The target is a nitroreductase family deazaflavin-dependent oxidoreductase from Nocardiaceae.

Target sequence: MPGNSVLNKVMAFGNRTMSRLYAKSNGRIGGKVKGLPVLVLTVRGRKSGAERKAPVAYFDKDGAYVVVGSGGGSKETPQWFQNLAATDRARVLIGEVTRDVSVRIAEGAELKQLWDGLVLPRAAFFADYEKKSGRTIPIAVLTPTI

Starting binder sequence: SKKEEERKDKAVAYLVALALFSEGKADKSDEEMLKLGEEKLEKELGIDPKKVKKNLKKAIKLFKKIGDLEEMFEIVMELISFFF

Co-folded model of the target and the binder:
Amino acid sequence: MPGNSVLNKVMAFGNRTMSRLYAKSNGRIGGKVKGLPVLVLTVRGRKSGAERKAPVAYFDKDGAYVVVGSGGGSKETPQWFQNLAATDRARVLIGEVTRDVSVRIAEGAELKQLWDGLVLPRAAFFADYEKKSGRTIPIAVLTPTI
Amino acid sequence: SKKEEERKDKAVAYLVALALFSEGKADKSDEEMLKLGEEKLEKELGIDPKKVKKNLKKAIKLFKKIGDLEEMFEIVMELISFFF
């Protein structure tokens, strides 16, 4: 069975390929997945310090972008979310527009409100991801900075 | 599980095919594209190309028939949804 380094290489390759297609097409390719809009997240790698890019589905809420660390139901929280959780700042590309954002990890009542009131009503398939993962799916709120 | 491994092998193969098409390699023969894809599997990913060769062949043929990067992207996204 391939080890963690092979899986990490595949994920990095996929993120690079898909982020490149998104950027080159100004979000026309990869701008929507399963009915959800997609942004390209740029966040500093928590171990390396190097910038990492990943395409991520998001939800609009009160001027913020809400992102969900489901990893499609993976047992482990995706690396891009772990990197977000280790910082208070990131950047997002939506179409042609790049915005700096502050990062807040939803906890307690807020997490439940976002999951039940925003995520599941808009994208019921996330319930399948939660079941598959066997974990509480984390959520981050990305707020544009002035 | 064996079923999960087969899905992962398919996902990797189709992702590599998407990368080839995004790099403008579609003008090459199927055999040339297969060779380029096998090189990416081995050199960039550290994956034995023999494990995914059948799926890579299928992906190249399908994507040449489709011809549209947006549709190819959507197929790959469905296969690798656990990456998001």

All structures and binding effects described here are predicted by computation rather than measured.

## Leucine at position 83

For the binder carrying phenylalanine 83 to leucine, the predicted association with the target is on par with that of the starting design, which remains the template for further edits. Phe83, in the binder's fourth helix, rests against target Met11, whereas leucine finds no stable partner. This contact appears dispensable.

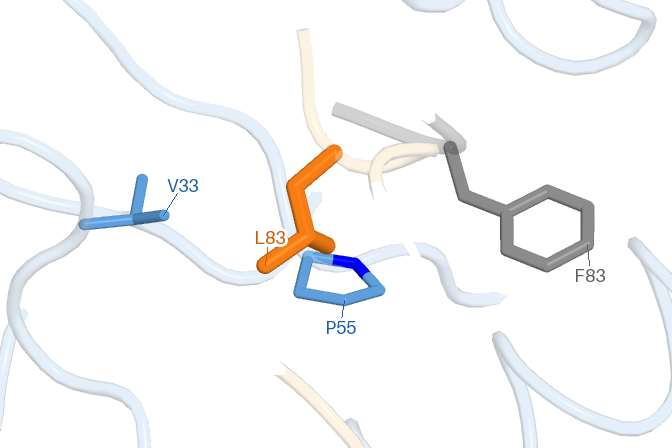
Phenylalanine 83 to leucine near target Val33 and Pro55, with the old binder overlaid on the new pose, the old side chain gray, the new one orange and target residues blue. The close-ups each come from a single predicted structure, whose polar contacts are dashed; the text goes by what most predictions agree on, which may be fewer bonds.

## Serine at position 19

By the model's reckoning, the alanine 19 to serine variant is a stronger binder than the template, and it takes over that role. In the first helix, Ala19 touches only target Phe13; serine also reaches Thr17, while binder Leu18 gains target Met18. The small increase in size may improve the fit, although no new hydrogen bond is evident.

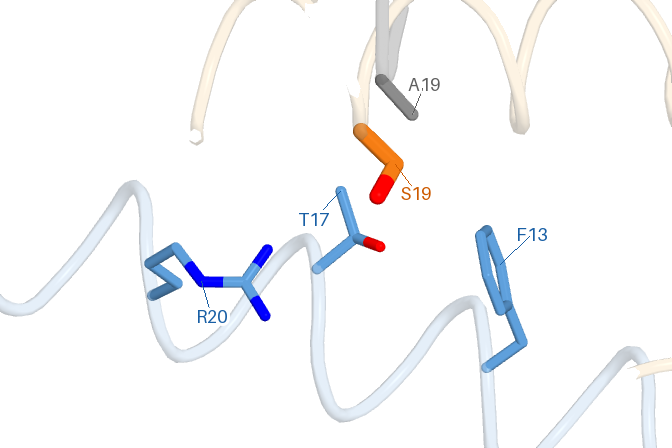
Alanine 19 to serine, with target Phe13, Thr17 and Arg20.

## Phenylalanine at position 45

In simulations of the complex, the leucine 45 to phenylalanine variant is predicted to bind far less favorably than the template. Both side chains contact target Lys9, Val10 and Phe13 from the second helix. However, binder Val16 loses target Phe13, and binder Leu18 loses Thr17 and Met18, suggesting that the bulkier ring disturbs packing along the first helix.

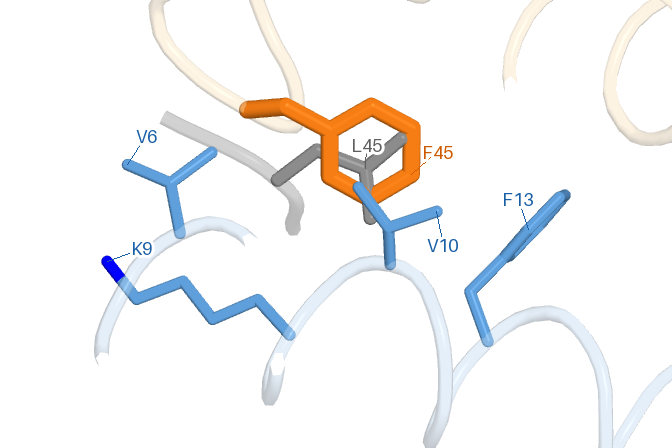
Leucine 45 to phenylalanine, with target Val6, Lys9, Val10 and Phe13.

## Glutamine at position 45

With leucine 45 to glutamine, association is predicted to be strongly disfavored relative to the template. Of leucine's three target partners, glutamine retains only Phe13. The binder shifts, and its Leu18 and Ser19 lose contacts. A polar amide is probably ill suited to this largely nonpolar patch.

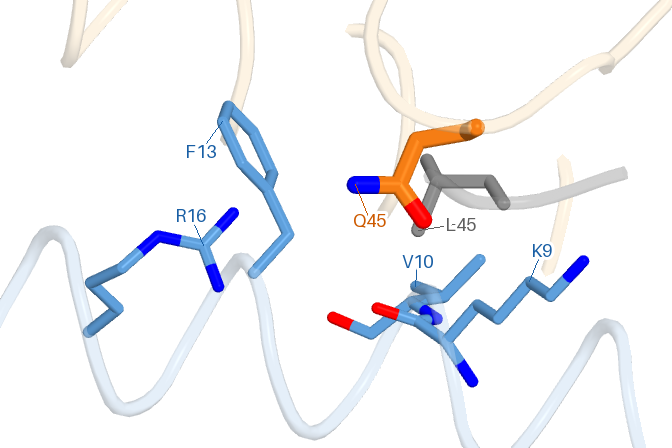
Leucine 45 to glutamine, with target Lys9, Val10, Phe13 and Arg16.

## Tryptophan at position 84

The model rates the phenylalanine 84 to tryptophan variant about as good a binder as the template, which is retained. This terminal residue exchanges a contact with target Pro55 for one with Met11. The end of the chain seems to accommodate either aromatic ring.

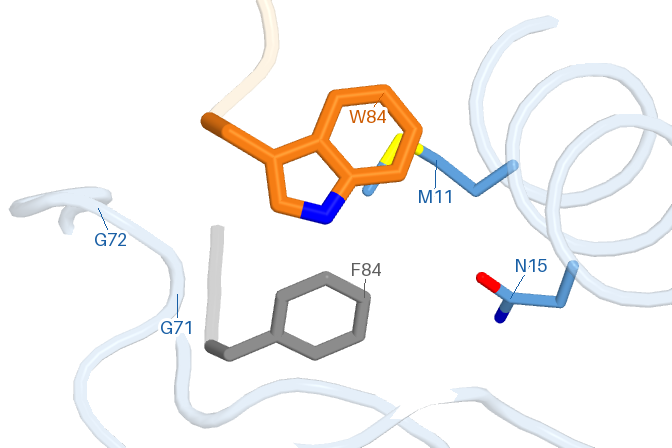
Phenylalanine 84 to tryptophan near target Met11, Asn15, Gly71 and Gly72, with the old binder overlaid on the new pose.

## Glutamine at position 44

In simulations, the glutamate 44 to glutamine variant is predicted to bind less favorably than the template. Glu44, in the second helix, lies against target Phe13 and forms a salt bridge with Arg16. The neutral amide keeps only the Phe13 contact, and binder Ser22 also loses its hydrogen bond to target Arg20. These missing polar links plausibly account for the decline.

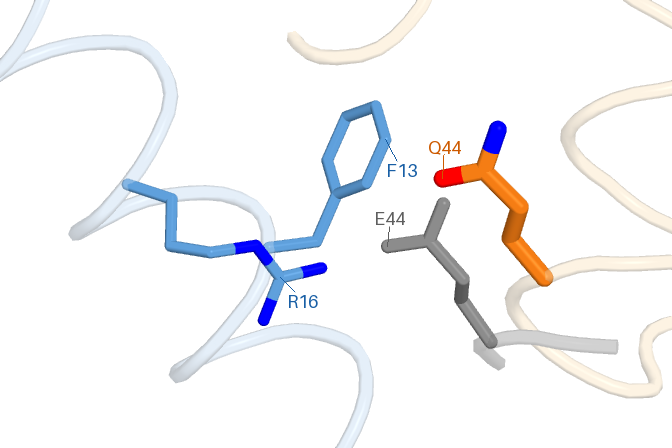
Glutamate 44 to glutamine, with target Phe13 and Arg16.

## Isoleucine at position 18

For the binder carrying leucine 18 to isoleucine, computed association is disfavored relative to the template. From the first helix, Leu18 spans target Thr17, Met18 and Leu21, while isoleucine reaches only Leu21. Branching closer to the backbone seems to give a poorer fit despite equal size.

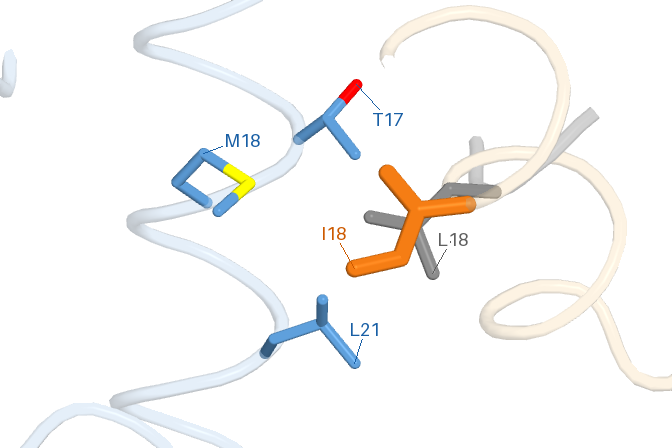
Leucine 18 to isoleucine, with target Thr17, Met18 and Leu21.

## Methionine at position 18

By the model's reckoning, the leucine 18 to methionine variant is a weaker binder than the template. The flexible, unbranched chain preserves contact with target Met18 and Leu21 but not Thr17. Both replacements thus give up Thr17, suggesting that leucine's shape matters beyond its hydrophobicity.

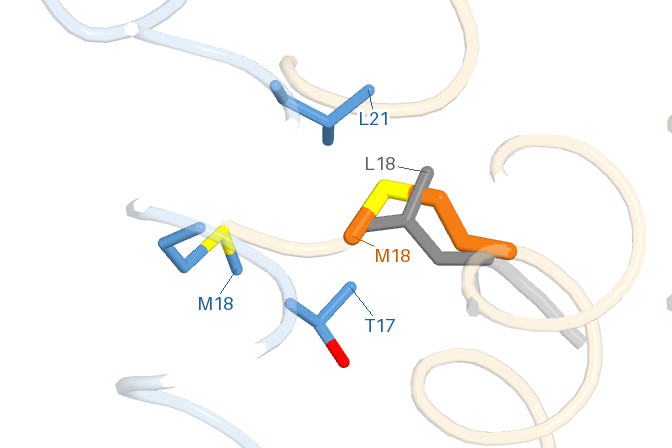
Leucine 18 to methionine, with target Thr17, Met18 and Leu21.

## Leucine at position 19

In the simulated complex, the serine 19 to leucine variant is predicted to bind far less favorably than the template. Leucine meets the same target residues as serine, Phe13 and Thr17, but the binder moves. Its Val16 and Leu18 lose packing, and its Ser22 no longer hydrogen-bonds to target Arg20. The space here appears sufficient for serine but too tight for leucine.

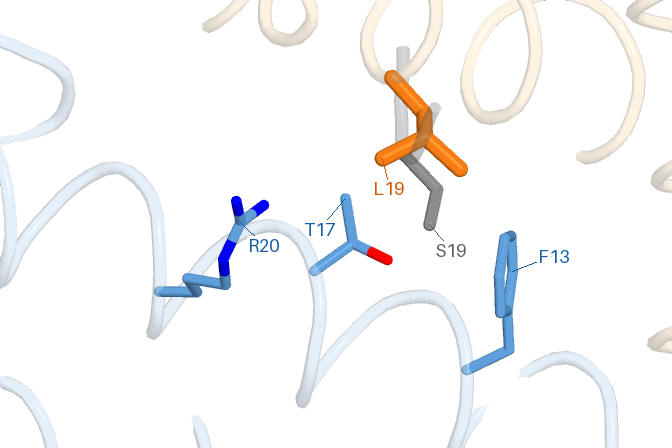
Serine 19 to leucine, with target Phe13, Thr17 and Arg20.

## Isoleucine at position 22

With serine 22 to isoleucine, predicted association is favored over the template, and this variant, which retains Ser19, becomes the new template. Ser22, in the first helix, touches target Leu21 and hydrogen-bonds to Arg20 and, through the backbone, Lys24. Isoleucine instead nestles against Thr17, Arg20 and Leu21. The broader nonpolar contact apparently outweighs both the lost hydrogen bonds and binder Leu18's separation from target Leu21.

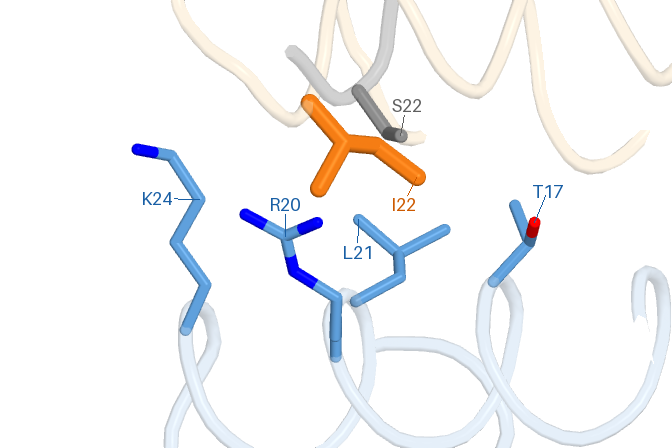
Serine 22 to isoleucine, with target Thr17, Arg20, Leu21 and Lys24.

## Phenylalanine at position 45, with Ile22

The model finds the leucine 45 to phenylalanine variant a much weaker binder than the new template. The ring again keeps target Lys9, Val10 and Phe13, but the binder is displaced: its Leu18 and Ile22 leave target Thr17, and its Lys40 leaves Phe13. Excess bulk again seems to cost contacts elsewhere.

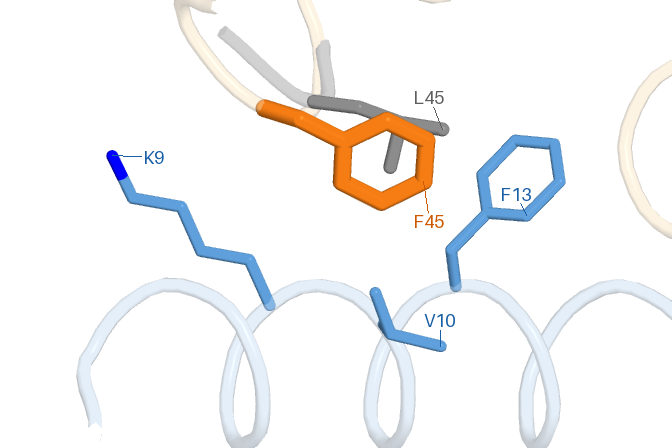
Leucine 45 to phenylalanine, with target Lys9, Val10 and Phe13.

## Methionine at position 47

In simulations, the isoleucine 47 to methionine variant is predicted to bind about as favorably as the template, and the edit is not kept. Either residue contacts target Val6 from the loop after the second helix, so this site appears tolerant of different nonpolar shapes.

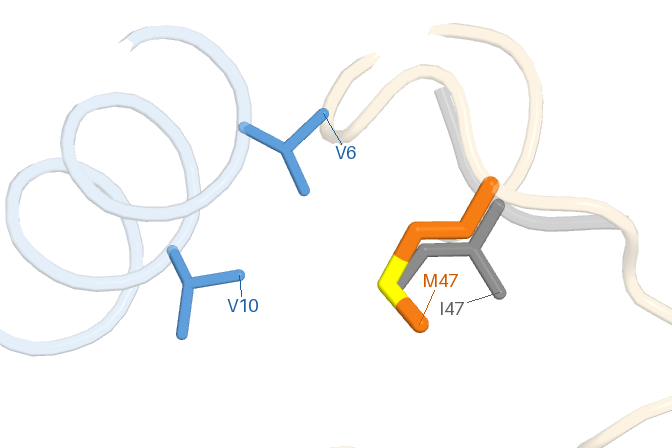
Isoleucine 47 to methionine, with target Val6 and Val10.

## Glutamine at position 44, with Ile22

For the binder carrying glutamate 44 to glutamine, predicted association is on par with the template, which stays unchanged. Glutamine keeps target Phe13 and this time replaces the salt bridge to Arg16 with a hydrogen bond, although binder Ile22 loses target Arg20. Comparison with the earlier glutamine variant suggests that a polar link to Arg16 matters more than the charge itself.

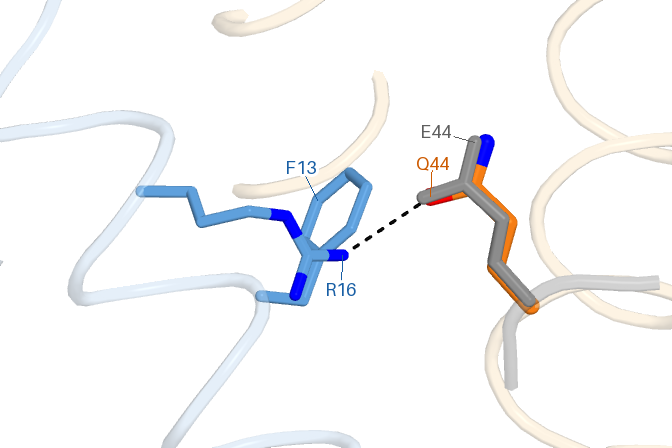
Glutamate 44 to glutamine, with target Phe13 and Arg16.

## Isoleucine at position 45

By the model's reckoning, the leucine 45 to isoleucine variant is about as good a binder as the template, and Leu45 is retained. Isoleucine loses target Lys9 and Val10, keeping only Phe13, and the salt bridge from binder Glu70 to target Arg28 disappears. Glutamine at 45 has the same lone partner yet fares far worse, so direct contacts do not explain the difference. Moderate size and aliphatic character may be what count.

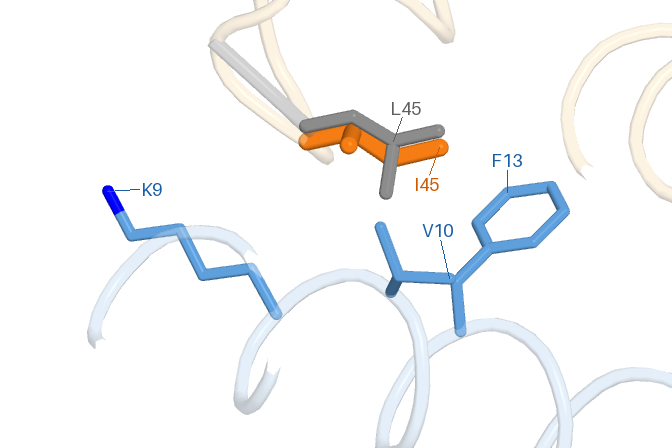
Leucine 45 to isoleucine, with target Lys9, Val10 and Phe13.

## Glutamine at position 70

In the simulated complex, the glutamate 70 to glutamine variant is predicted to bind far less favorably than the template. Glu70, in the fourth helix, pairs with target Arg28 and touches Ile29; glutamine instead hydrogen-bonds to the backbone of Gly30 and Lys32. Binder Val16 and Leu18 lose packing, and binder Glu23 loses its salt bridge to target Arg20. Since the preceding variant tolerates losing the Arg28 bridge, these wider changes probably contribute.

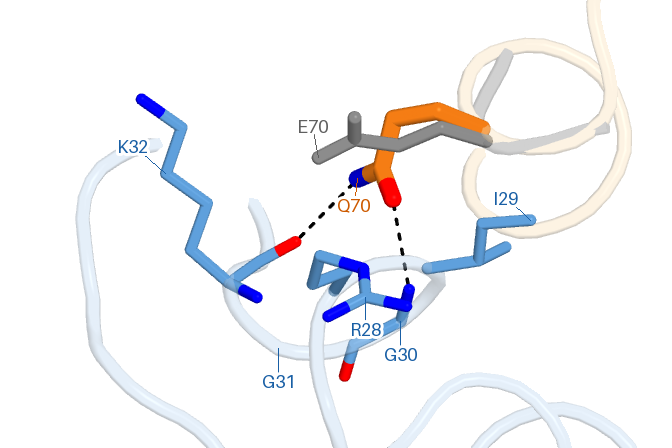
Glutamate 70 to glutamine near target Arg28, Ile29, Gly30, Gly31 and Lys32, with the old binder overlaid on the new pose.

## Glycine at position 16

With valine 16 to glycine, association is predicted to be disfavored relative to the template. Val16 sits against target Phe13, which glycine scarcely reaches. Binder Leu41 picks up Phe13, but binder Ile47 loses target Val6. Reduced packing and glycine's tendency to destabilize helices may both contribute.

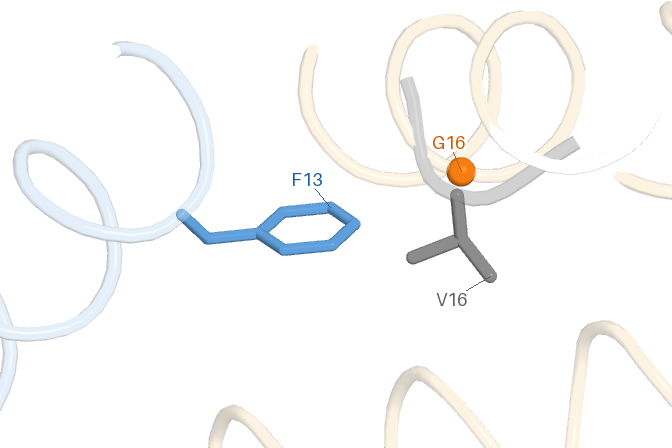
Valine 16 to glycine, with target Phe13.

## The final design and the target's preferences

The best design combines alanine 19 to serine with serine 22 to isoleucine. It is predicted to bind far more favorably than the starting design, through a confidently modelled interface.

Final binder sequence: SKKEEERKDKAVAYLVALSLFIEGKADKSDEEMLKLGEEKLEKELGIDPKKVKKNLKKAIKLFKKIGDLEEMFEIVMELISFFF

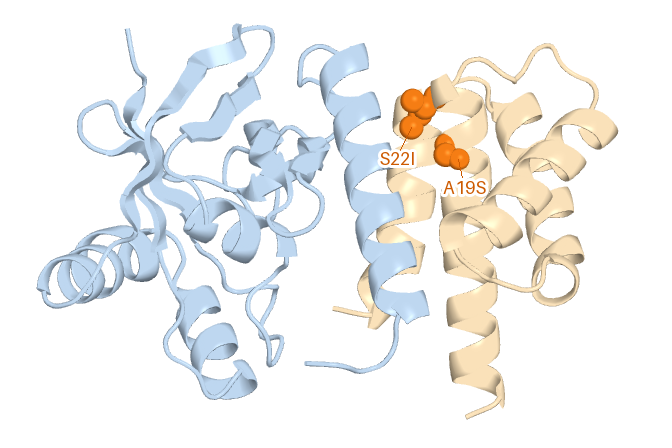
The final complex, with the target pale blue, the binder pale orange and side chains that differ from the start as orange spheres.

The predictions favor close, mostly nonpolar packing along the target helix from Val6 to Leu21. Target Phe13 is surrounded by binder Leu15, Val16, Ser19, Lys40, Glu44 and Leu45. Here the preferences are for valine over glycine at 16, a small residue such as serine at 19, and leucine or isoleucine at 45. Around target Thr17, Met18 and Leu21, the model favors leucine at binder position 18 and isoleucine at 22. Binder Val12, Leu69, Phe73 and Val76 add packing, but their preferences are untested.

Among polar contacts, the predictions favor glutamate at binder position 70, facing target Arg28, and a partner for target Arg16 at 44, where glutamate is more dependable than glutamine. Binder positions 47, 83 and 84 tolerate the nonpolar exchanges tried. The changes predicted to be most costly, and best avoided, are oversized side chains (leucine at 19, phenylalanine at 45) and glutamine at 45 or 70.